Designing a nanobody against SepF

An arginine, flanked by an aspartate and a second arginine, sits in a loop near the end of the target chain. That target is the cell division protein SepF from a Thermoplasmatales archaeon, and the binder is a 113-residue nanobody. All structures and binding outcomes here are computed estimates, and none has been measured.

Target sequence: MINMFGRQKKGYIDLEETGVEKKEEAKMYVRIAEVHKYEDLKELIKHVYEGNMLVMDISPVSADSIEVERIINEMKRVASDVNGDIVGIDRNRFMITPAGVKVDRRKLKTY

Starting nanobody: EVQLVESGGGVVQPGGSLRLSCVASRIDIGLLDIAWYRQTPGNQRDWLATISILGRSTYADSVKGRFTVSRDNAKNTVYLQMNSLRPEDTALYYCRDDLFDYWGQGTLVTVSS

Modelled complex:
């Protein structure tokens, strides 16, 4: 009798049993990164595909307009691919959102 | 420094159309969200429309269906096509990028019979 519970697999995820990842309770993270070159994006885009927001600081490369254009065009493609969004926060920082998160371009007025 | 310059305002009859232009300098306009606002004397500036970096457009309810924002990156220009104009649309019209919050002098649209 090697399978006392019949067909029940231990395939359900029991990460809750570890008890050490109280911080993992976040449904989504905002990942923050500096971008120094186009090739840095390969690692960064994984976070967007995993359902996280990404804030890119492009100040290290901002003087190279050709490289900035390459970076932003790639991130436009990533944002479109996941049906998310991309918005400039300021001249050096861009936010990319994953599926299900959109940026409302209407500024809220509180005064 | 980034500059945006509005043009294309004028006098038009009710029901008429105008196309406003917002030309950028010192930056590729395709890297910017561009928004249109308008202002009447004594009032705050009202948001009308935004075209995102992705080329997606959003509109205020007051202009949806009548106004269309578009982008021509080759000309470094964003347009506001205004159709079915009403006397209430008379205002000074501004474009700006949402990052730097700079306002130009605007372009005047007058809708009168």
């Amino acid at each position: 009798m090697i399978n006392m519970f019949g067909r029940q697999k231990k395939g359900y995820i029991d990460l809750e049993e570890t008890g050490v990842e109280k911080k993992e309770e976040a449904k989504m993270y905002v990942r923050i990164a500096e971008v120094h070159k186009y090739e840095d994006l390969k690692e960064l885009i994984k976070h967007v595909y995993e359902g996280n927001m990404l804030v890119m600081d492009i100040s290290p490369v901002s003087a190279d307009s050709i490289e900035v254009e390459r970076i932003i065009n790639e991130m436009k493609r990533v944002a479109s691919d996941v049906n998310g969004d991309i918005v400039g926060i300021d001249r050096n920082r861009f936010m990319i959102t994953p599926a299900g998160v959109k940026v409302d371009r209407r500024k809220l007025k509180t005064y | 420094e980034v500059q945006l310059v509005e043009s294309g305002g004028g006098v038009v009859q009710p029901g008429g159309s105008l196309r406003l232009s917002c030309v950028a300098s010192r930056i590729d306009i395709g890297l910017l969200d561009i928004a249109w606002y308008r202002q009447t004397p004594g009032n705050q500036r009202d948001w009308l429309a935004t075209i995102s970096i992705l080329g997606r457009s959003t509109y205020a309810d007051s202009v949806k269906g009548r106004f269309t924002v578009s982008r021509d990156n080759a000309k470094n220009t964003v347009y506001l096509q205004m159709n079915s104009l009403r006397p209430e649309d008379t205002a000074l019209y501004y474009c700006r990028d949402d990052l730097f919050d700079y306002w130009g002098q605007g372009t005047l649209v007058t809708v009168s019979s």

Numbering runs sequentially along each chain, without an antibody scheme. Every mutation is in the nanobody, whose binding loops are CDR1, CDR2 and CDR3. Each step builds on the best design so far and is compared with it. The starting design has no reliably predicted position on the target.

Step 1. Problem: CDR2 receives phenylalanine in place of Leu54, which has no dependable contacts. Does predicted binding go down? Solution: Yes, it goes down. The larger, aromatic side chain leaves the nanobody without a settled position, so there are no contacts to explain the drop. Leu54 stays.

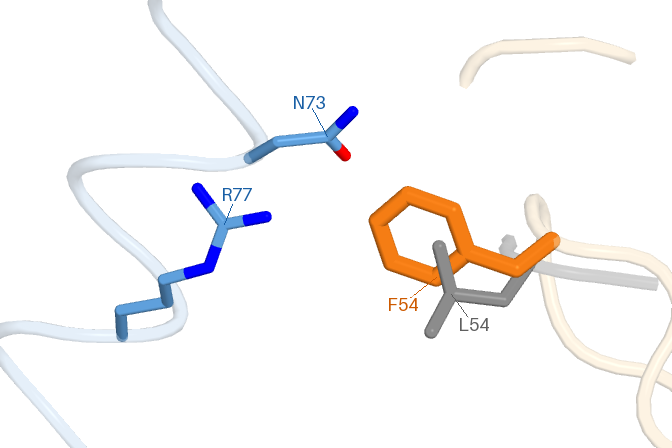
Phenylalanine in place of Leu54 near the target's Asn73 and Arg77, with the old binder laid onto the new pose, the old side chain gray, the new one orange and target residues blue. The close-ups each come from a single predicted structure, whose polar contacts are dashed; the description keeps to bonds found in a majority of the models.

Step 2. Problem: CDR2 takes arginine in place of Thr50, whose partners are likewise unknown. How would you characterise the outcome? Solution: Predicted binding is impaired. A long, positive side chain replaces a short, neutral one, but the placement remains too uncertain to show why that matters. Thr50 stays.

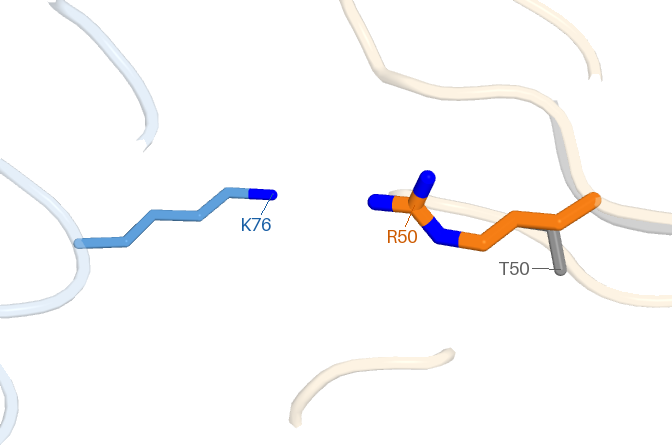
Arginine in place of Thr50 near the target's Lys76, with the old binder laid onto the new pose.

Step 3. Problem: In CDR3, leucine goes in place of Phe100, which has no established contact. What does this do to predicted affinity? Solution: It lowers it. Exchanging one hydrophobic side chain for another yields no trustworthy complex and no visible cause. The mutation is dropped.

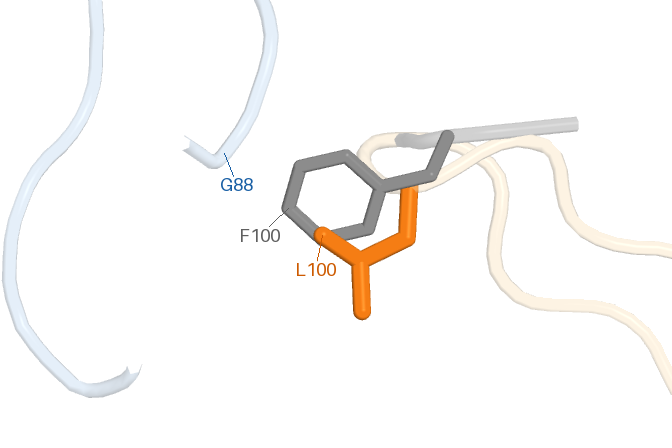
Leucine in place of Phe100 near the target's Gly88, with the old binder laid onto the new pose.

Step 4. Problem: Two mutations come together, leucine in place of Ile53 in CDR2 and isoleucine in place of Leu99 in CDR3. Neither original has a known partner. Is this an upgrade? Solution: No, it is a predicted downgrade. Both swaps merely move a branch in the side chain, and with the placement still unresolved, neither can be singled out. Both are dropped.

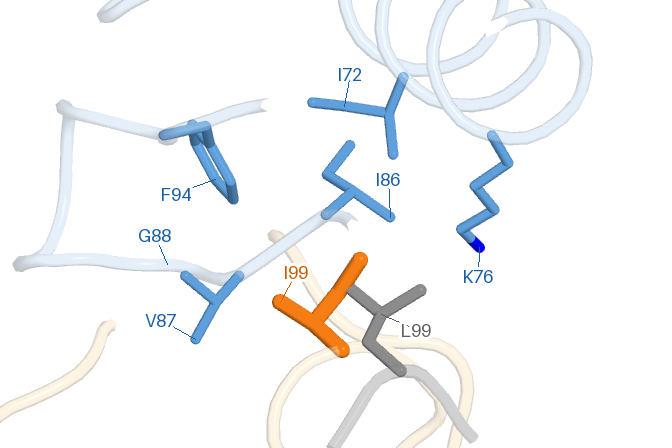
Isoleucine in place of Leu99 near the target's Ile72, Val87 and Phe94, with the old binder laid onto the new pose.

Step 5. Problem: CDR3 takes glutamine in place of Leu99 and asparagine in place of Phe100, both so far without dependable contacts. Would you expect this to help the nanobody engage? Solution: Yes, it is predicted to help greatly, and a well-defined complex appears. Gln99 rests against the target's Gly88 and Asp90 and hydrogen-bonds to the Asp90 backbone, while Asn100 grazes the target's Arg91. Amides can form hydrogen bonds that the hydrophobic side chains could not, which probably suits this polar end of a strand. Credit belongs to the pair, and both carry forward.

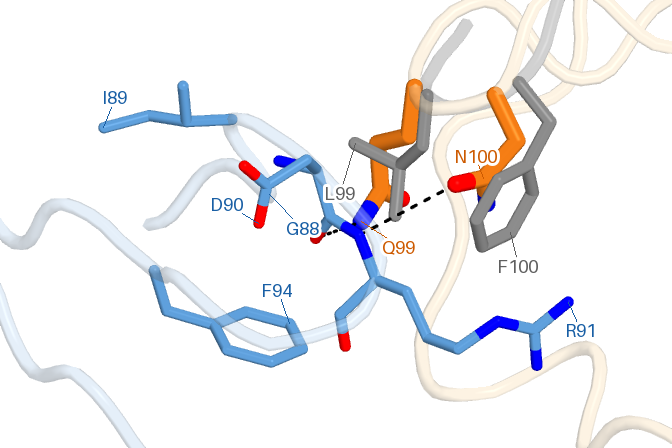
Glutamine in place of Leu99 and asparagine in place of Phe100, with the target's Gly88, Asp90, Arg91 and Phe94.

Step 6. Problem: CDR1 receives phenylalanine in place of Gly30, whose backbone hydrogen-bonds to the target's helix residue Lys76. Could you say whether the nanobody attaches better? Solution: No, it is predicted to attach far less well, and its position becomes uncertain again. Where the backbone comes this close to the helix, there may be no room for a ring. Gly30 stays.

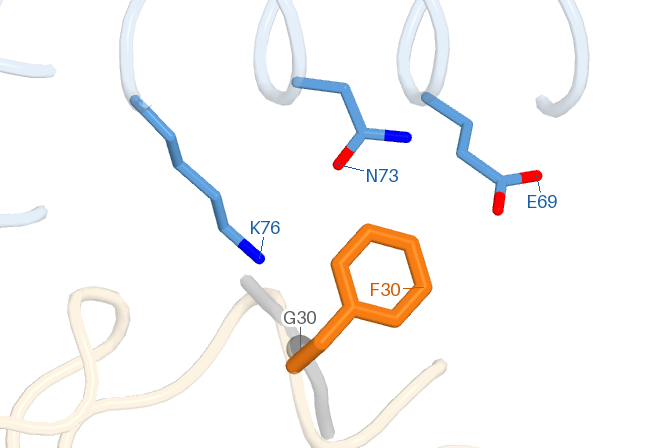
Phenylalanine in place of Gly30, laid onto the earlier pose near the target's Glu69, Asn73 and Lys76.

Step 7. Problem: In CDR2, leucine goes in place of Ser52, which lightly brushes the target's Arg105, the loop arginine introduced above. Does predicted binding go down? Solution: Yes, sharply, and no reliable complex remains. A light contact need not mean spare room, and leucine plausibly crowds the arginine. Ser52 stays.

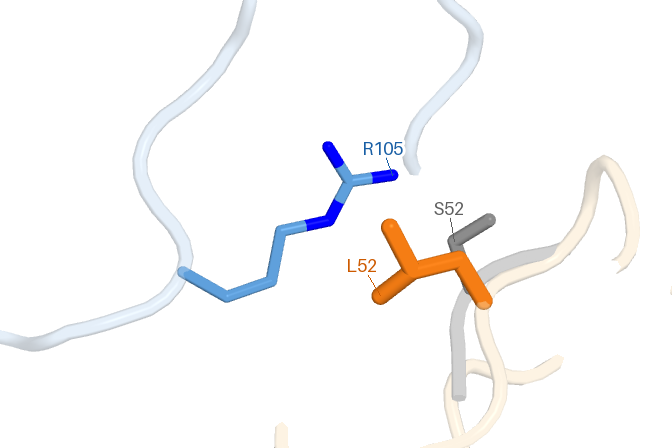
Leucine in place of Ser52, beside the target's Arg105.

Step 8. Problem: CDR1 takes arginine in place of Asp33, which lies against the target's Arg105 and forms a salt bridge with it. How would you characterise the outcome? Solution: Predicted binding is severely impaired, with no settled placement. The likely reason is that the mutation removes an attraction between opposite charges and sets two positive charges together. Asp33 stays.

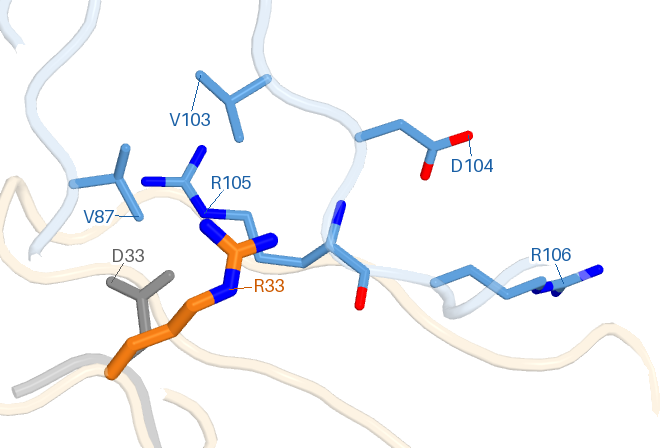
Arginine in place of Asp33, laid onto the earlier pose near the target's Val87, Asp104 and Arg105.

Step 9. Problem: CDR2 receives glutamine in place of Thr58, which only just reaches the target's Arg105. What does this do to predicted affinity? Solution: It raises it. Gln58 hydrogen-bonds to the target's Asp104 and to the backbone of Arg105. The longer side chain apparently brings its amide within reach of loop groups that threonine misses. Gln58 carries forward.

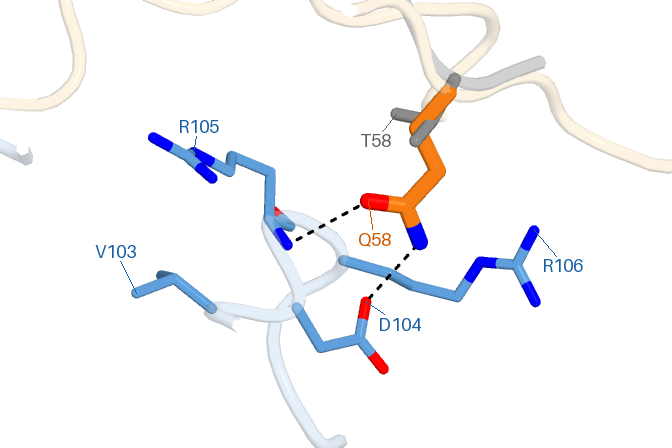
Glutamine in place of Thr58, with the target's Val103, Asp104, Arg105 and Arg106.

Step 10. Problem: CDR1 takes asparagine in place of Asp28 and serine in place of Gly30. Asp28 sits close to the target's similarly negative Glu69, and Gly30 now only skims the target's Lys76. Is this an upgrade? Solution: Yes, it is a predicted upgrade. Asn28 hydrogen-bonds to Glu69, the Ser30 backbone hydrogen-bonds to Lys76, and the nanobody's Gln58 now also leans on the target's Arg105. Asparagine probably relieves a repulsion, and serine seems small enough to fit where phenylalanine did not. Their separate shares are unknown, and both carry forward.

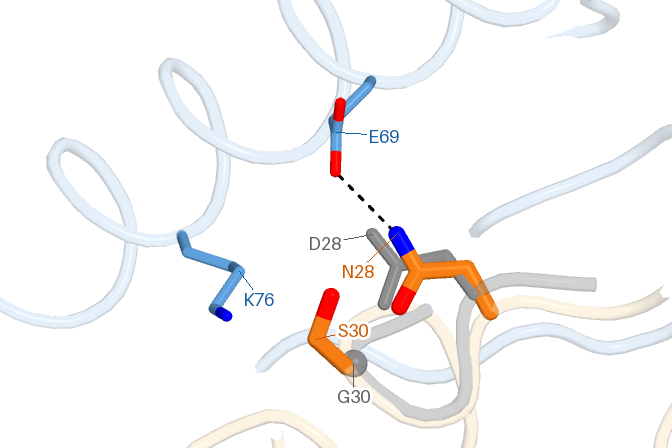
Asparagine in place of Asp28 and serine in place of Gly30, with the target's Glu69 and Lys76.

Step 11. Problem: Isoleucine goes in place of Asp33 in CDR1, and serine in place of Tyr102 in CDR3. Asp33 forms its salt bridge with the target's Arg105, and Tyr102 hydrogen-bonds to the target's Arg91. Would you expect this to help engagement? Solution: No, it is predicted to hinder it greatly, and the placement becomes unreliable. Isoleucine cannot pair with a charge, and serine is probably too short to stand in for tyrosine. Either loss could be responsible, though step 8 also points to a need for the acid. Both mutations are dropped.

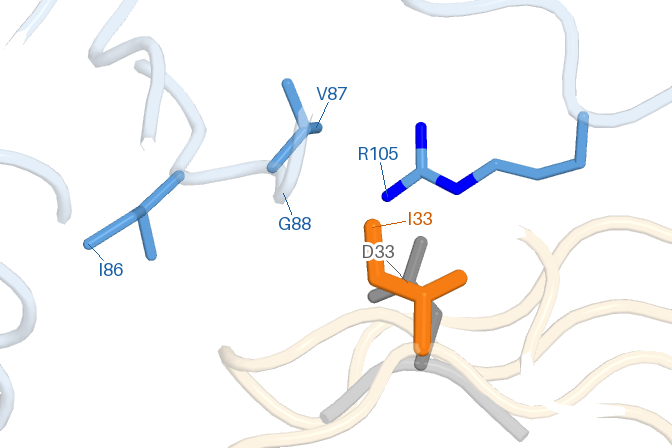
Isoleucine in place of Asp33, with the target's Ile86, Val87, Gly88 and Arg105.

Step 12. Problem: CDR2 receives alanine in place of Ser57 and glutamine in place of Tyr59. Neither original touches the target consistently. Could you say whether the nanobody attaches better? Solution: No, it is predicted to attach about as before. The new side chains also make no lasting contact, which may explain the tolerance. Elsewhere, the nanobody's Asp98 gains a salt bridge with the target's Lys107, without a clear overall benefit. Neither mutation is kept.

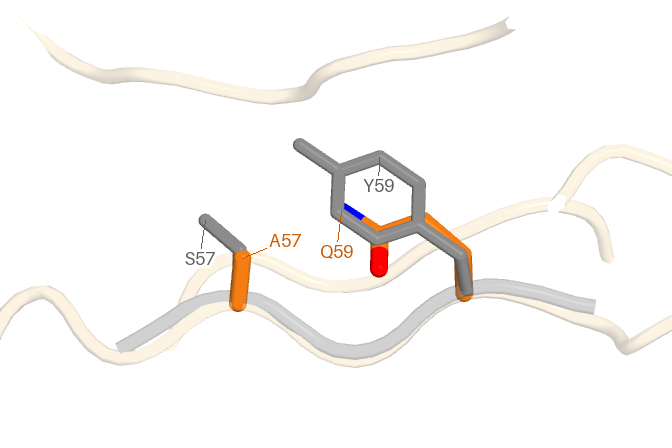
Alanine in place of Ser57 and glutamine in place of Tyr59, with no target residue close enough to draw.

Step 13. Problem: CDR2 takes alanine in place of Thr50 and arginine in place of Gln58. Both originals lie against the target's Arg105, and Gln58 also hydrogen-bonds to its backbone and to the target's Asp104. Does predicted binding go down? Solution: Yes, steeply. Neither replacement holds a contact. Farther away, the nanobody's Ser30, Leu31 and Gln99 lose their contacts with the target's Lys76, Glu69 and Phe94, respectively. Alanine may be too small, or arginine unwelcome beside a positive loop, and the wider losses suggest that the whole interface loosens. Both mutations are dropped.

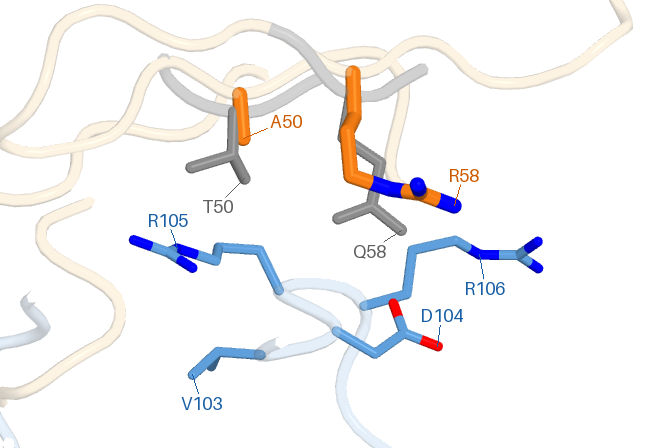
Alanine in place of Thr50 and arginine in place of Gln58, with the target's Asp104, Arg105 and Arg106.

Step 14. Problem: Arginine goes in place of Ser52 in CDR2, and glutamate in place of Asn100 in CDR3. Ser52 brushes the target's Arg105, while Asn100 rests on the target's Arg91. How would you characterise the outcome? Solution: Predicted binding is badly impaired, and no dependable complex remains. Like leucine in step 7, arginine may be too large for position 52, and it adds a positive charge beside Arg105. Glutamate could in principle pair with Arg91, but its own effect cannot be separated. Neither is kept.

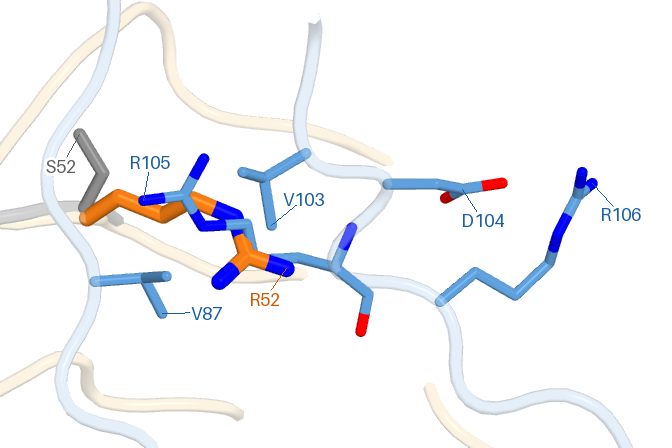
Arginine in place of Ser52, laid onto the earlier pose near the target's Asp104, Arg105 and Arg106.

Step 15. Problem: CDR2 receives alanine in place of Ser57, this time alone. The serine has no consistent target partner. What does this do to predicted affinity? Solution: It leaves it essentially unchanged. Alanine finds no partner either, so the hydroxyl appears dispensable, in keeping with step 12. Ser57 stays.

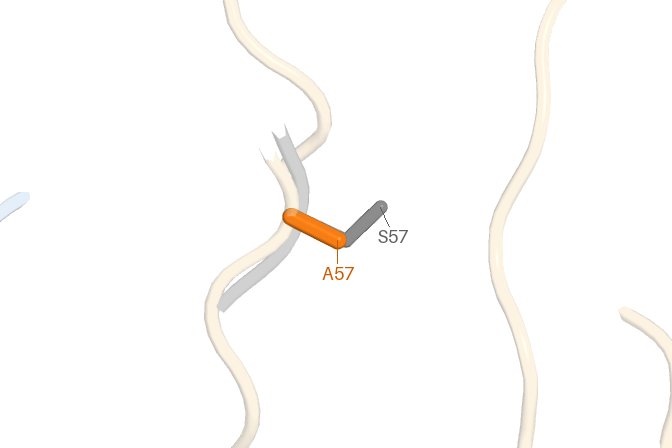
Alanine in place of Ser57, with no target residue close enough to draw.

Step 16. Problem: CDR2 takes serine in place of Gly55, which makes no lasting contact with the target. Is this an upgrade? Solution: No, it is predicted to be a sideways move. Serine also stays clear of the target, and the loop seems to accommodate the small addition. Gly55 stays.

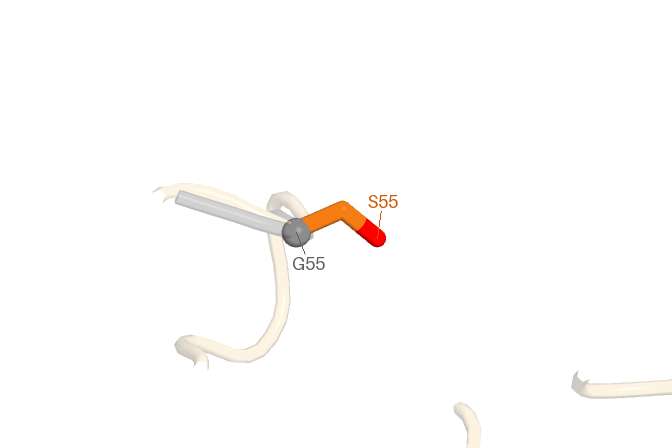
Serine in place of Gly55, with no target residue close enough to draw.

The best design overall is the one from step 10, carrying Asn28, Ser30, Gln58, Gln99 and Asn100. It is predicted to bind far better than the starting nanobody, with a confidently modelled interface.

Final nanobody: EVQLVESGGGVVQPGGSLRLSCVASRINISLLDIAWYRQTPGNQRDWLATISILGRSQYADSVKGRFTVSRDNAKNTVYLQMNSLRPEDTALYYCRDDQNDYWGQGTLVTVSS

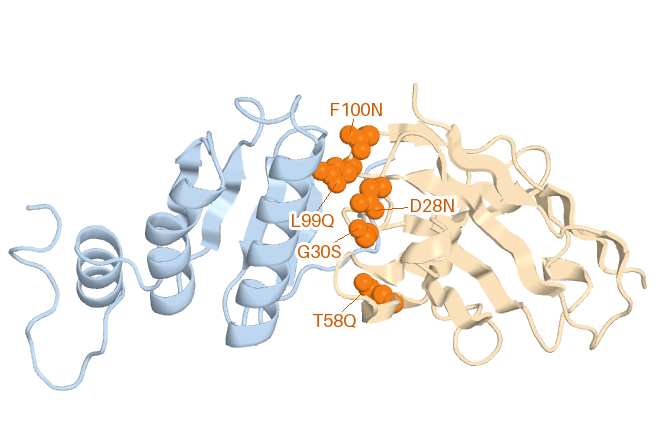
The whole final complex, with the target pale blue, the nanobody pale orange and the side chains that differ from the start as orange spheres.

What does this target want from a binder? Around its Arg105, the predictions favor an acid at nanobody position 33, threonine at 50, a small residue at 52, and glutamine at 58 to hydrogen-bond to the loop. At the target's Gly88, Asp90 and Arg91, they favor the amide pair Gln99 and Asn100, with Tyr102 retained. Along the helix bearing the target's Glu69 and Lys76, they favor a neutral hydrogen-bonding residue at nanobody position 28, together with a small one at 30.

In the final model, hydrophobic packing comes from the nanobody's Leu31 against the helix, and from its Ile53 and Leu54 against the target's Lys76 and the strand around Ile86. The nanobody's Gln44, Trp47, Arg56 and Asp98 add contacts with the target's Tyr111, Arg106, Gly84 and Lys107, respectively, though their importance is untested. Nanobody positions 55, 57 and 59 tolerate the mutations tried but offer no predicted gain.

The predictions favor avoiding bulk at nanobody positions 30 and 52, loss of the acid at 33, and new positive charges near the target's Arg105.